The target is the 2Fe-2S ferredoxin of Buchnera aphidicola subsp. Acyrthosiphon pisum: MPKVLFLPHKILLPKSIECEAQTGETILTVALRNNIKLEHACEQSCACSTCHCIIKKGFFSLSGWSEKEDDILDKAWGLQSESRLSCQAVIGKSDIEVEIPLYNLNYTVEY

The starting design is a 64-residue minibinder: SEEDELYEKVRALYLRLMKREGKKGMTKREAMEETLRILREQEDISEEMFERIRSRLERFVANN

Folding the sequences together gives this model.
């Protein structure tokens, strides 16, 4: 079973946590069932960037992104080459490492 | 194949970088090099597989 390592996050996750996952799950689903409160203001509809995450290992093992996901990511704070929307990134066969950016929290303040 | 699937995702990342950064001065060579750096850093693949992917991306970049 693939594993997802969520790296430490100053607010959400003081120490890293390694989670078991299944191929076919989104990164967001894995985070939520492990009590990592990753923002998801648009209910996973690919309409906002609050579920933005950065893949530090295993980027190419995840499902591909749509042009819609990529257009939304273009506006995210802290955008990097390895950025994905965790609600759209489907886990494949490889272990992955995920960083949650601090900027996600800024988009949810007013909603 | 495994190589074909990986190549398609590598090409997708190159195209992502050109869309985002091409107008800001990033050259095709720079985008290709950044894409390949990420591939090397993130994936545990053989040198042979890496070089095959690099060659395929180089041909794509040269033709587009």
């Amino acid at each position: 079973m693939p594993k997802v390592l969520f790296l430490p996050h100053k607010i959400l996750l003081p120490k890293s946590i390694e989670c078991e996952a299944q191929t076919g799950e989104t990164i967001l689903t894995v985070a939520l069932r492990n009590n990592i409160k990753l923002e998801h203001a648009c209910e996973q509809s690919c309409a906002c960037s609050t579920c933005h995450c950065i893949i530090k290992k295993g980027f190419f093992s995840l499902s591909g992104w749509s042009e819609k996901e990529d257009d939304i990511l273009d506006k995210a704070w802290g955008l990097q080459s390895e950025s994905r929307l965790s609600c759209q990134a489907v886990i494949g066969k490889s272990d992955i490492e995920v960083e949650i950016p601090l900027y996600n929290l800024n988009y949810t303040v007013e909603y | 194949s495994e190589e074909d699937e990986l190549y398609e995702k590598v090409r997708a990342l190159y195209l992502r970088l050109m869309k985002r950064e091409g107008k800001k001065g990033m050259t095709k060579r720079e985008a290709m090099e950044e894409t390949l750096r990420i591939l090397r850093e993130q994936e545990d693949i053989s040198e042979e597989m890496f070089e095959r992917i690099r060659s395929r991306l180089e041909r794509f970049v040269a033709n587009n």

The site on the target combines the aromatic Phe59, Phe60 and Trp65 with the acidic Asp70 and Asp74, a stretch from Lys56 to Gly58, and a loop from Leu79 to Glu82. The binder meets it with its first two helices and the loop that follows them. All structures and outcomes here are computed rather than measured, so real binding may differ.

## Design 1

Q: Are the binder mutations Glu34 to Asp, Glu41 to Ala and Gln42 to Thr likely to raise or lower affinity?

A: They are predicted to raise it slightly. Asp34 hydrogen-bonds to target Ser81, which Glu34 only grazes, while Ala41 stays peripheral. Thr42 trades glutamine's hydrogen bonds to the target backbone for a backbone-to-backbone bond with Gly58, and binder Arg37 gains a salt bridge to target Glu82. No mutation can be credited alone, and all three enter the parent sequence.

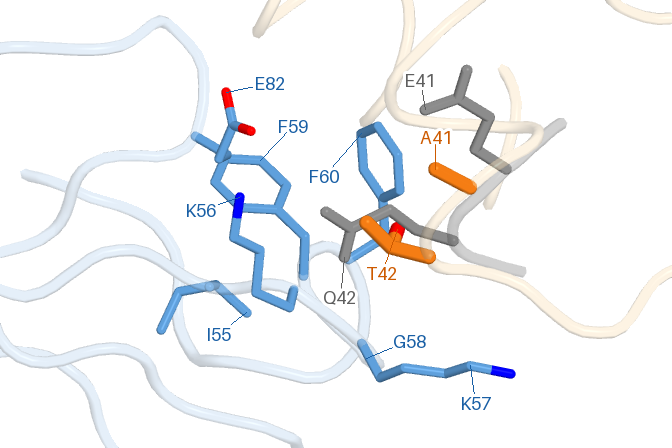
Gln42 to Thr and Glu41 to Ala near target Ile55 through Phe60, with old side chains gray, new ones orange and target residues blue. Here and below, any dashes link polar atoms that lie close in one sampled model; a bond that most other predictions lack is treated as absent in the text.

## Design 2

Q: Does the parent sequence gain or lose affinity with Asp34 to Thr, Thr42 to Met and Glu43 to His?

A: Neither; predicted affinity is conserved, and the parent sequence stays. Thr34 loses the hydrogen bond to target Ser81, and His43 gives up glutamate's bonds to the target backbone to rest against Lys57 and Asp95. Met42 lies along target Gly58 through Ser61, which may compensate.

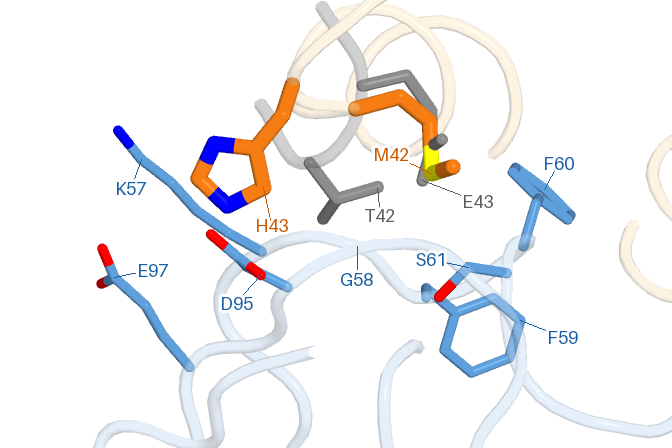
Thr42 to Met and Glu43 to His near target Lys57, Phe60 and Asp95.

## Design 3

Q: What is the net effect on binding of Arg37 to Lys, Thr42 to Gln and Glu43 to Leu?

A: No net effect is predicted, and nothing carries forward. Lys37 loses the salt bridge to target Glu82, and Leu43 makes no lasting contact. Gln42 again hydrogen-bonds to the target backbone around Gly58, perhaps offsetting those losses.

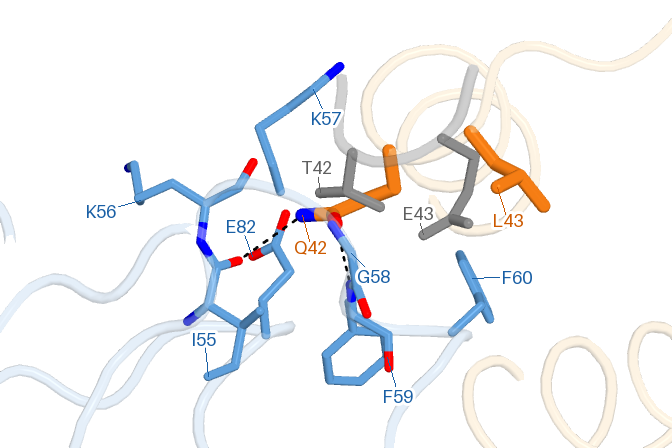
Thr42 to Gln and Glu43 to Leu beside target Ile55 through Phe60.

## Design 4

Q: Do Ala41 to Asn, Thr42 to Tyr and Glu43 to Pro tend to improve or spoil binding?

A: In the prediction they seem to do neither, so the parent sequence stands. Asn41 settles against target Lys57, Tyr42 against Phe60 and Ser61, and Pro43 against Gly58 and Ser94. This packing replaces the hydrogen bonds of binder Thr42 and Glu43, apparently an even trade.

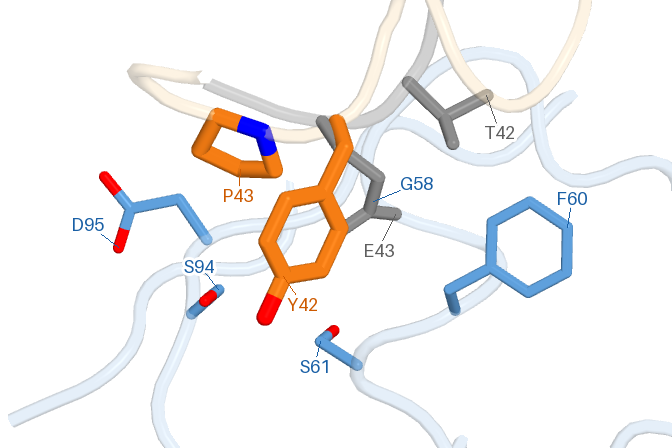
Thr42 to Tyr and Glu43 to Pro near target Gly58, Phe60 and Ser94, with the old binder overlaid on the new pose.

## Design 5

Q: Is the combination of Lys9 to Trp, Leu39 to Tyr and Glu43 to Met neutral for binding?

A: No, it is predicted to be detrimental and is dropped. Trp9 spreads across target Phe60, Gly64 and Trp65, and Tyr39 keeps leucine's contact with Phe60. However, the hydrogen bonds from binder Lys9 and Glu43 to the target backbone disappear, and the added bulk seems not to repay them.

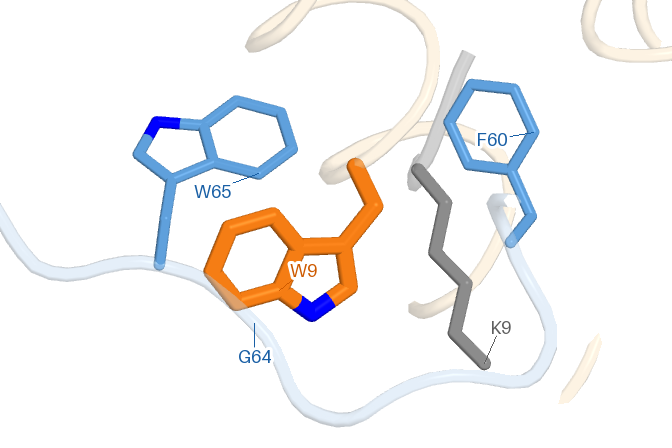
Lys9 to Trp beside target Phe60, Gly64 and Trp65.

## Design 6

Q: Is the Ile38 to Lys variant likely to gain or lose affinity?

A: It is expected to lose affinity, so isoleucine stays. Ile38 nestles against target Phe59, Phe60, Ser81 and Glu82, whereas lysine keeps only Glu82. A branched hydrophobic side chain probably suits the two aromatic rings better than a flexible, charged one.

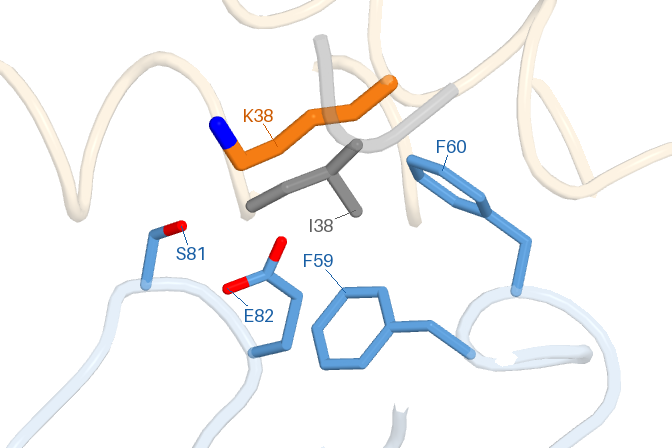
Ile38 to Lys among target Phe59, Phe60, Ser81 and Glu82.

## Design 7

Q: Compared with the parent sequence, do Arg20 to Gly, Thr42 to Ile and Glu43 to Val add or cost affinity?

A: They cost a great deal of predicted affinity and are discarded. Gly20 loses arginine's salt bridges to target Asp70 and Asp74 and its contacts with Leu79 and Gln80. Ile42 and Val43 shed the loop's hydrogen bonds, and the binder shifts. Other designs tolerate changes in that loop, so suspicion falls on position 20, where glycine may also destabilize the helix.

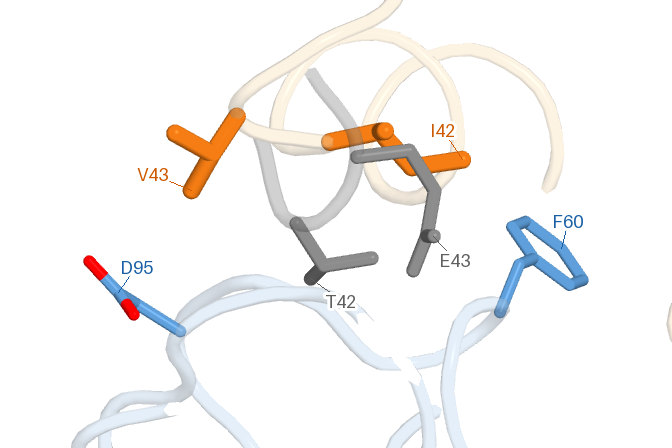
Thr42 to Ile and Glu43 to Val near target Phe60 and Asp95, with the old binder overlaid on the new pose.

## Design 8

Q: What do Arg37 to Lys, Ala41 to Glu and Ala62 to Glu do to binding overall?

A: There is no net computed effect, and the parent sequence stays. Lys37 again loses the bridge to target Glu82, while the backbone of Glu41 hydrogen-bonds to target Lys57. Binder position 62 stays off the interface with either side chain.

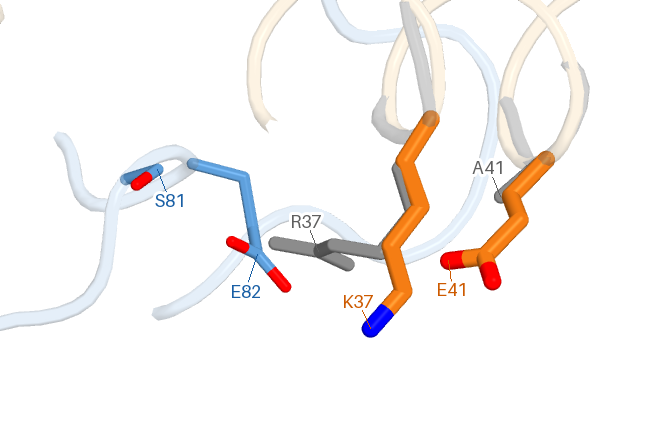
Ala41 to Glu and Arg37 to Lys, with target Ser81 and Glu82.

## Design 9

Q: Do Arg16 to Met, Lys19 to Tyr and Arg20 to Gln tend to help or harm binding?

A: They are predicted to harm it severely and are dropped. The original residues form salt bridges with target Glu67, Asp70 and Asp74. Their replacements still touch the target: Met16 at Trp65, Tyr19 at Glu67, and Gln20 through hydrogen bonds to both aspartates. Neutral contacts seem a poor substitute for positive charge here, even though binder Lys23 and Lys24 find new salt bridges.

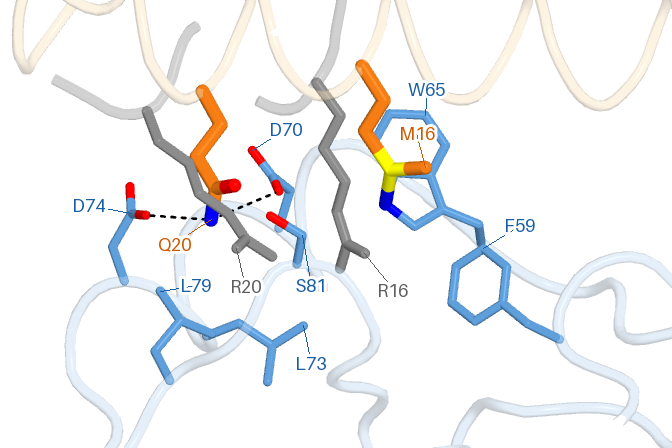
Arg16 to Met and Arg20 to Gln near target Trp65, Asp70 and Asp74.

## Design 10

Q: Are Leu6 to Tyr, Asp34 to Leu and Thr42 to Phe neutral as far as binding goes?

A: Yes, together they are modelled as neutral, and none is kept. Tyr6 touches target Phe60 as leucine does, while Leu34 loses the bond to target Ser81. The binder shifts, and Phe42 lies against target Gly58, Phe60 and Ser61. Extra aromatic surface brings no evident advantage.

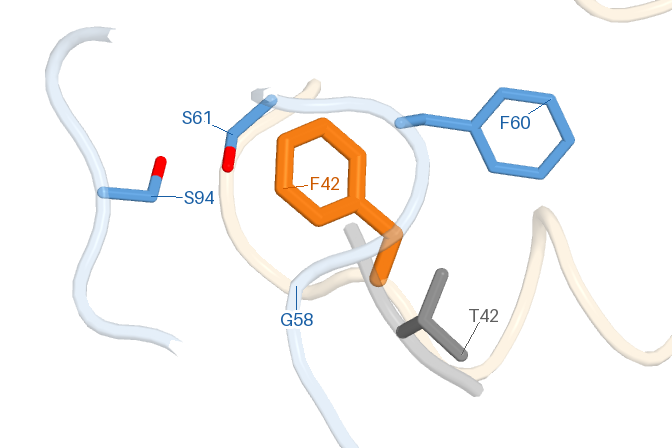
Thr42 to Phe near target Gly58, Phe60 and Ser61, with the old binder overlaid on the new pose.

## Design 11

Q: Is Glu43 to Pro alone likely to raise or lower affinity?

A: It is predicted to raise it, and joins the parent sequence. Proline only brushes target Gly58 and Asp95, giving up glutamate's bonds to the backbone of Phe59 and Phe60. Meanwhile, binder Ala41 takes over from Thr42, resting on target Lys57 and bonding backbone to backbone with Gly58. Proline restricts backbone motion, so the gain may come from a better-seated loop.

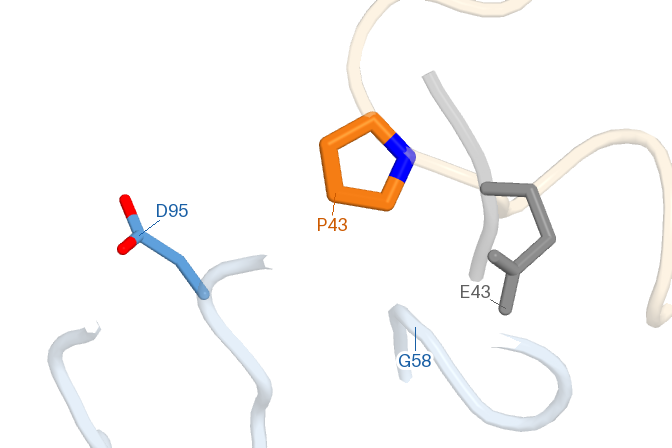
Glu43 to Pro near target Gly58 and Asp95, with the old binder overlaid on the new pose.

## Design 12

Q: Does this parent sequence gain or lose affinity with Asp34 to Thr, Arg37 to Lys and Ala41 to Val?

A: Predicted affinity falls sharply, and the mutations are discarded. Thr34 loses the hydrogen bond to target Ser81, Lys37 the bridge to Glu82, and Val41 the backbone bond to Gly58. The first two mutations are tolerated in earlier combinations, so the cause may be valine, which fits helices less readily than alanine, or the accumulated losses.

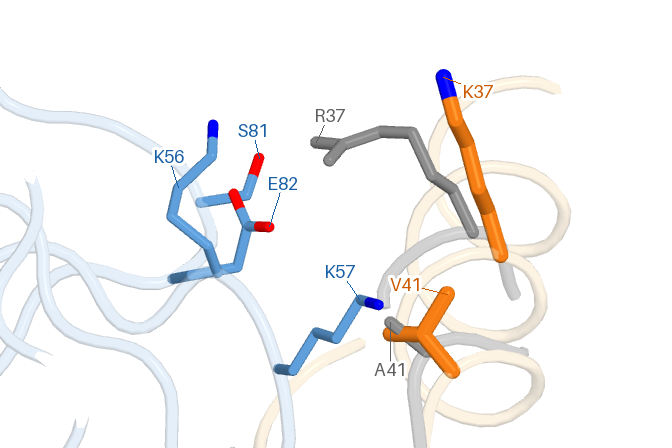
Ala41 to Val and Arg37 to Lys near target Lys56, Lys57, Ser81 and Glu82.

## Design 13

Q: What is the net effect on binding of Leu13 to Gln?

A: None is predicted, so the parent sequence is unchanged. Glutamine keeps leucine's contacts with target Phe59, Phe60 and Trp65 and adds a hydrogen bond to the backbone of Ser81. The cost of taking an amide out of water may cancel that bond's value.

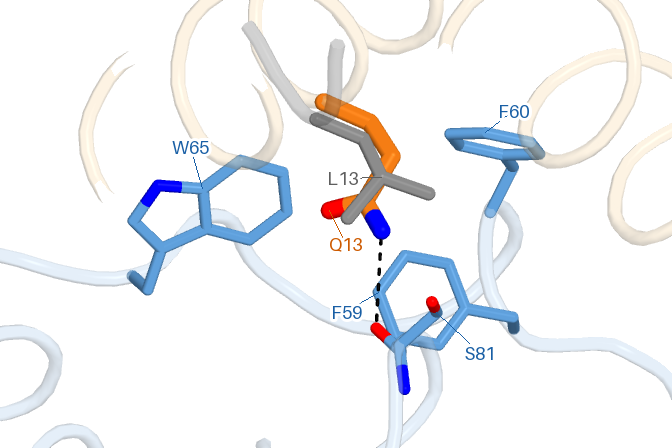
Leu13 to Gln among target Phe59, Phe60, Trp65 and Ser81.

## Design 14

Q: Do Ala12 to Lys, Leu13 to Phe and Pro43 to Glu tend to improve or spoil binding?

A: They seem to leave modelled binding level, and are not kept. Lys12 loses alanine's contact with target Trp65, Phe13 keeps the aromatic contacts and reaches target Ser81, and Glu43 recovers its bonds to the target backbone. Binder Arg16 loses its bridge to target Asp70. The contacts do not show why these changes balance.

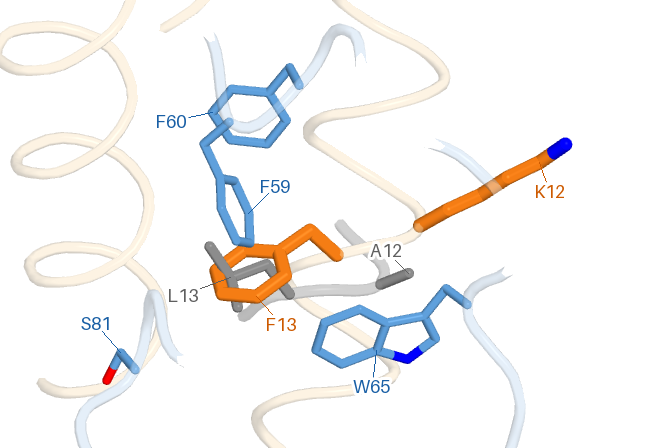
Leu13 to Phe and Ala12 to Lys near target Phe59, Phe60, Trp65 and Ser81.

## Design 15

Q: Is Glu21 to Phe a neutral change for binding?

A: Yes, it is predicted to be neutral, and the parent sequence stands. Glu21 has no lasting partner, whereas phenylalanine reaches target Leu79. The hydrophobic pairing is chemically sensible, but perhaps too peripheral to matter alone.

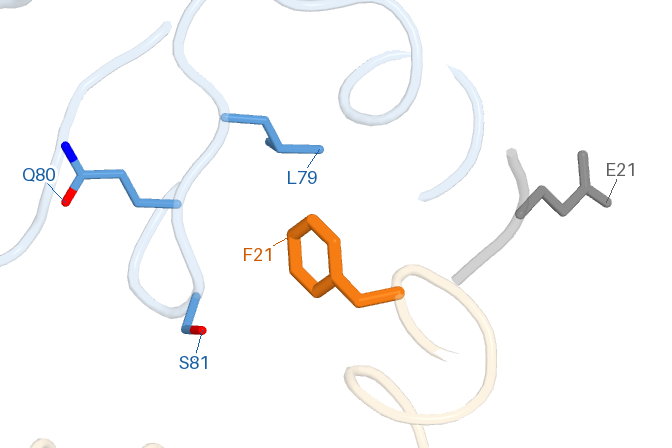
Glu21 to Phe near target Leu79, Gln80 and Ser81, with the old binder overlaid on the new pose.

## Design 16

Q: Is a design with Leu13 to Gln, Thr42 to Asn and Arg52 to Ala likely to gain or lose affinity?

A: It is expected to lose affinity and is dropped. Gln13 again bonds to target Ser81, Asn42 only skims the target as threonine does, and position 52 stays off the interface. Binder Ala41, however, loses its hold on target Lys57 and Gly58, which may explain the decline.

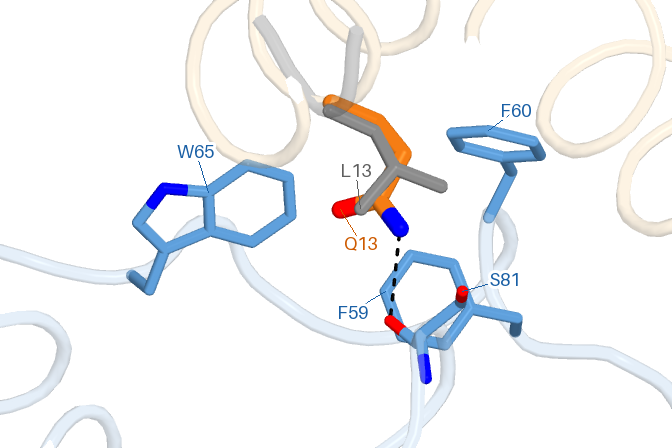
Leu13 to Gln beside target Phe59, Phe60, Trp65 and Ser81.

## Design 17

Q: Does the parent sequence gain or lose affinity with Leu13 to Gln, Leu17 to Thr and Glu21 to Phe?

A: It gains slightly in predicted affinity, and all three carry forward. Gln13 bonds to the backbone of target Ser81, Thr17 touches that serine more lightly than leucine, and Phe21 lies against target Gln80 and Ser81. Gln13 and Phe21 are each neutral alone, so the smaller threonine may make room for them, though it is never tested separately.

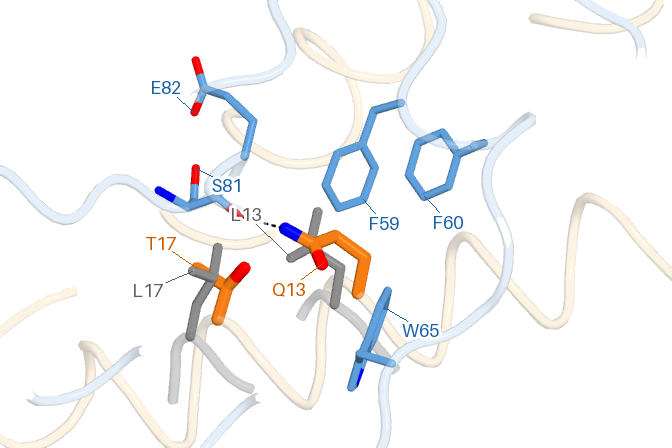
Leu13 to Gln and Leu17 to Thr near target Phe59, Phe60, Trp65 and Ser81.

## Design 18

Q: What is the net effect on binding of Lys9 to Leu, Thr17 to Leu and Ala41 to Trp?

A: A net loss is predicted, so the parent sequence stays. Leu9 still touches target Phe60 but cannot make lysine's hydrogen bond to its backbone. Leu17 returns to target Ser81, binder Phe21 loses target Gln80, and Trp41 merely repeats alanine's contacts. The missing bond or crowding around Leu17 could be responsible.

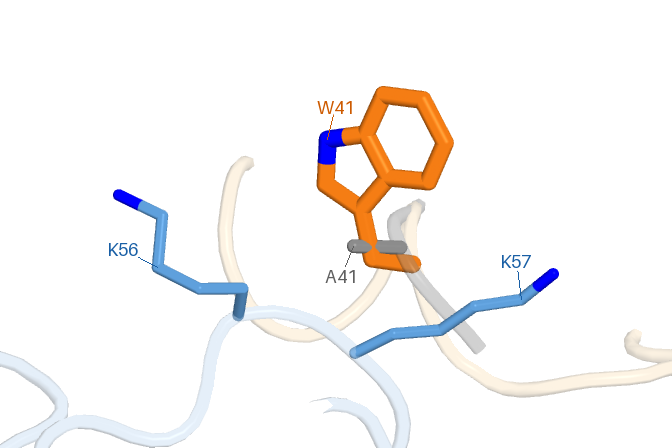
Ala41 to Trp beside target Lys56 and Lys57.

## What the target wants

The best design overall is design 17: SEEDELYEKVRAQYLRTMKRFGKKGMTKREAMEDTLRILRATPDISEEMFERIRSRLERFVANN

It carries Leu13 to Gln, Leu17 to Thr, Glu21 to Phe, Glu34 to Asp, Glu41 to Ala, Gln42 to Thr and Glu43 to Pro. Its predicted binding is far better than the starting design's, and its interface is modelled with confidence.

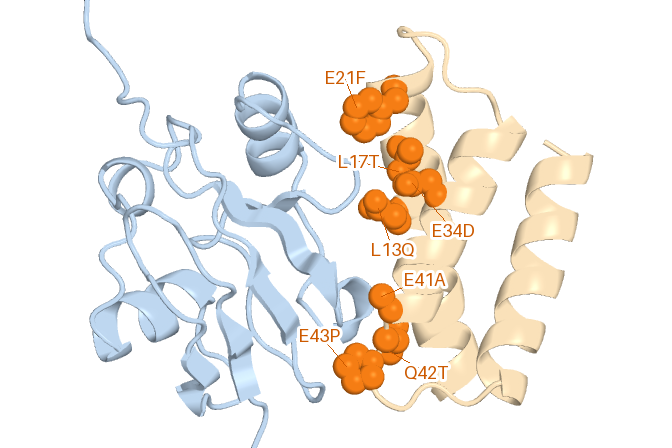
The final complex, with the target pale blue, the binder pale orange and side chains that differ from the start as orange spheres.

The predictions favor a binder that covers the target's aromatic patch and brings positive charge to its acidic one. Hydrophobic Ile38 lies against target Phe59 and Phe60, with binder Leu6, Val10 and Leu39 also surrounding Phe60. Arg16 and Arg20 supply the charge for target Asp70 and Asp74. Position 13 is more forgiving, as leucine, glutamine and phenylalanine all keep the aromatic contacts.

At the edges, the predictions favor Pro43, with Ala41 bonded to the backbone of target Gly58, and more modestly the combination of Gln13, Thr17 and Phe21 around target Ser81. They argue against lysine at position 38 and against stripping the first helix of its arginines. Replacing Lys9, or giving up the polar contacts of positions 34, 37 and 41 together, also looks risky, although the evidence for these and for the arginines comes from combined mutations. Larger side chains at positions 6, 39, 41 and 42 bring no predicted gain in the combinations tried.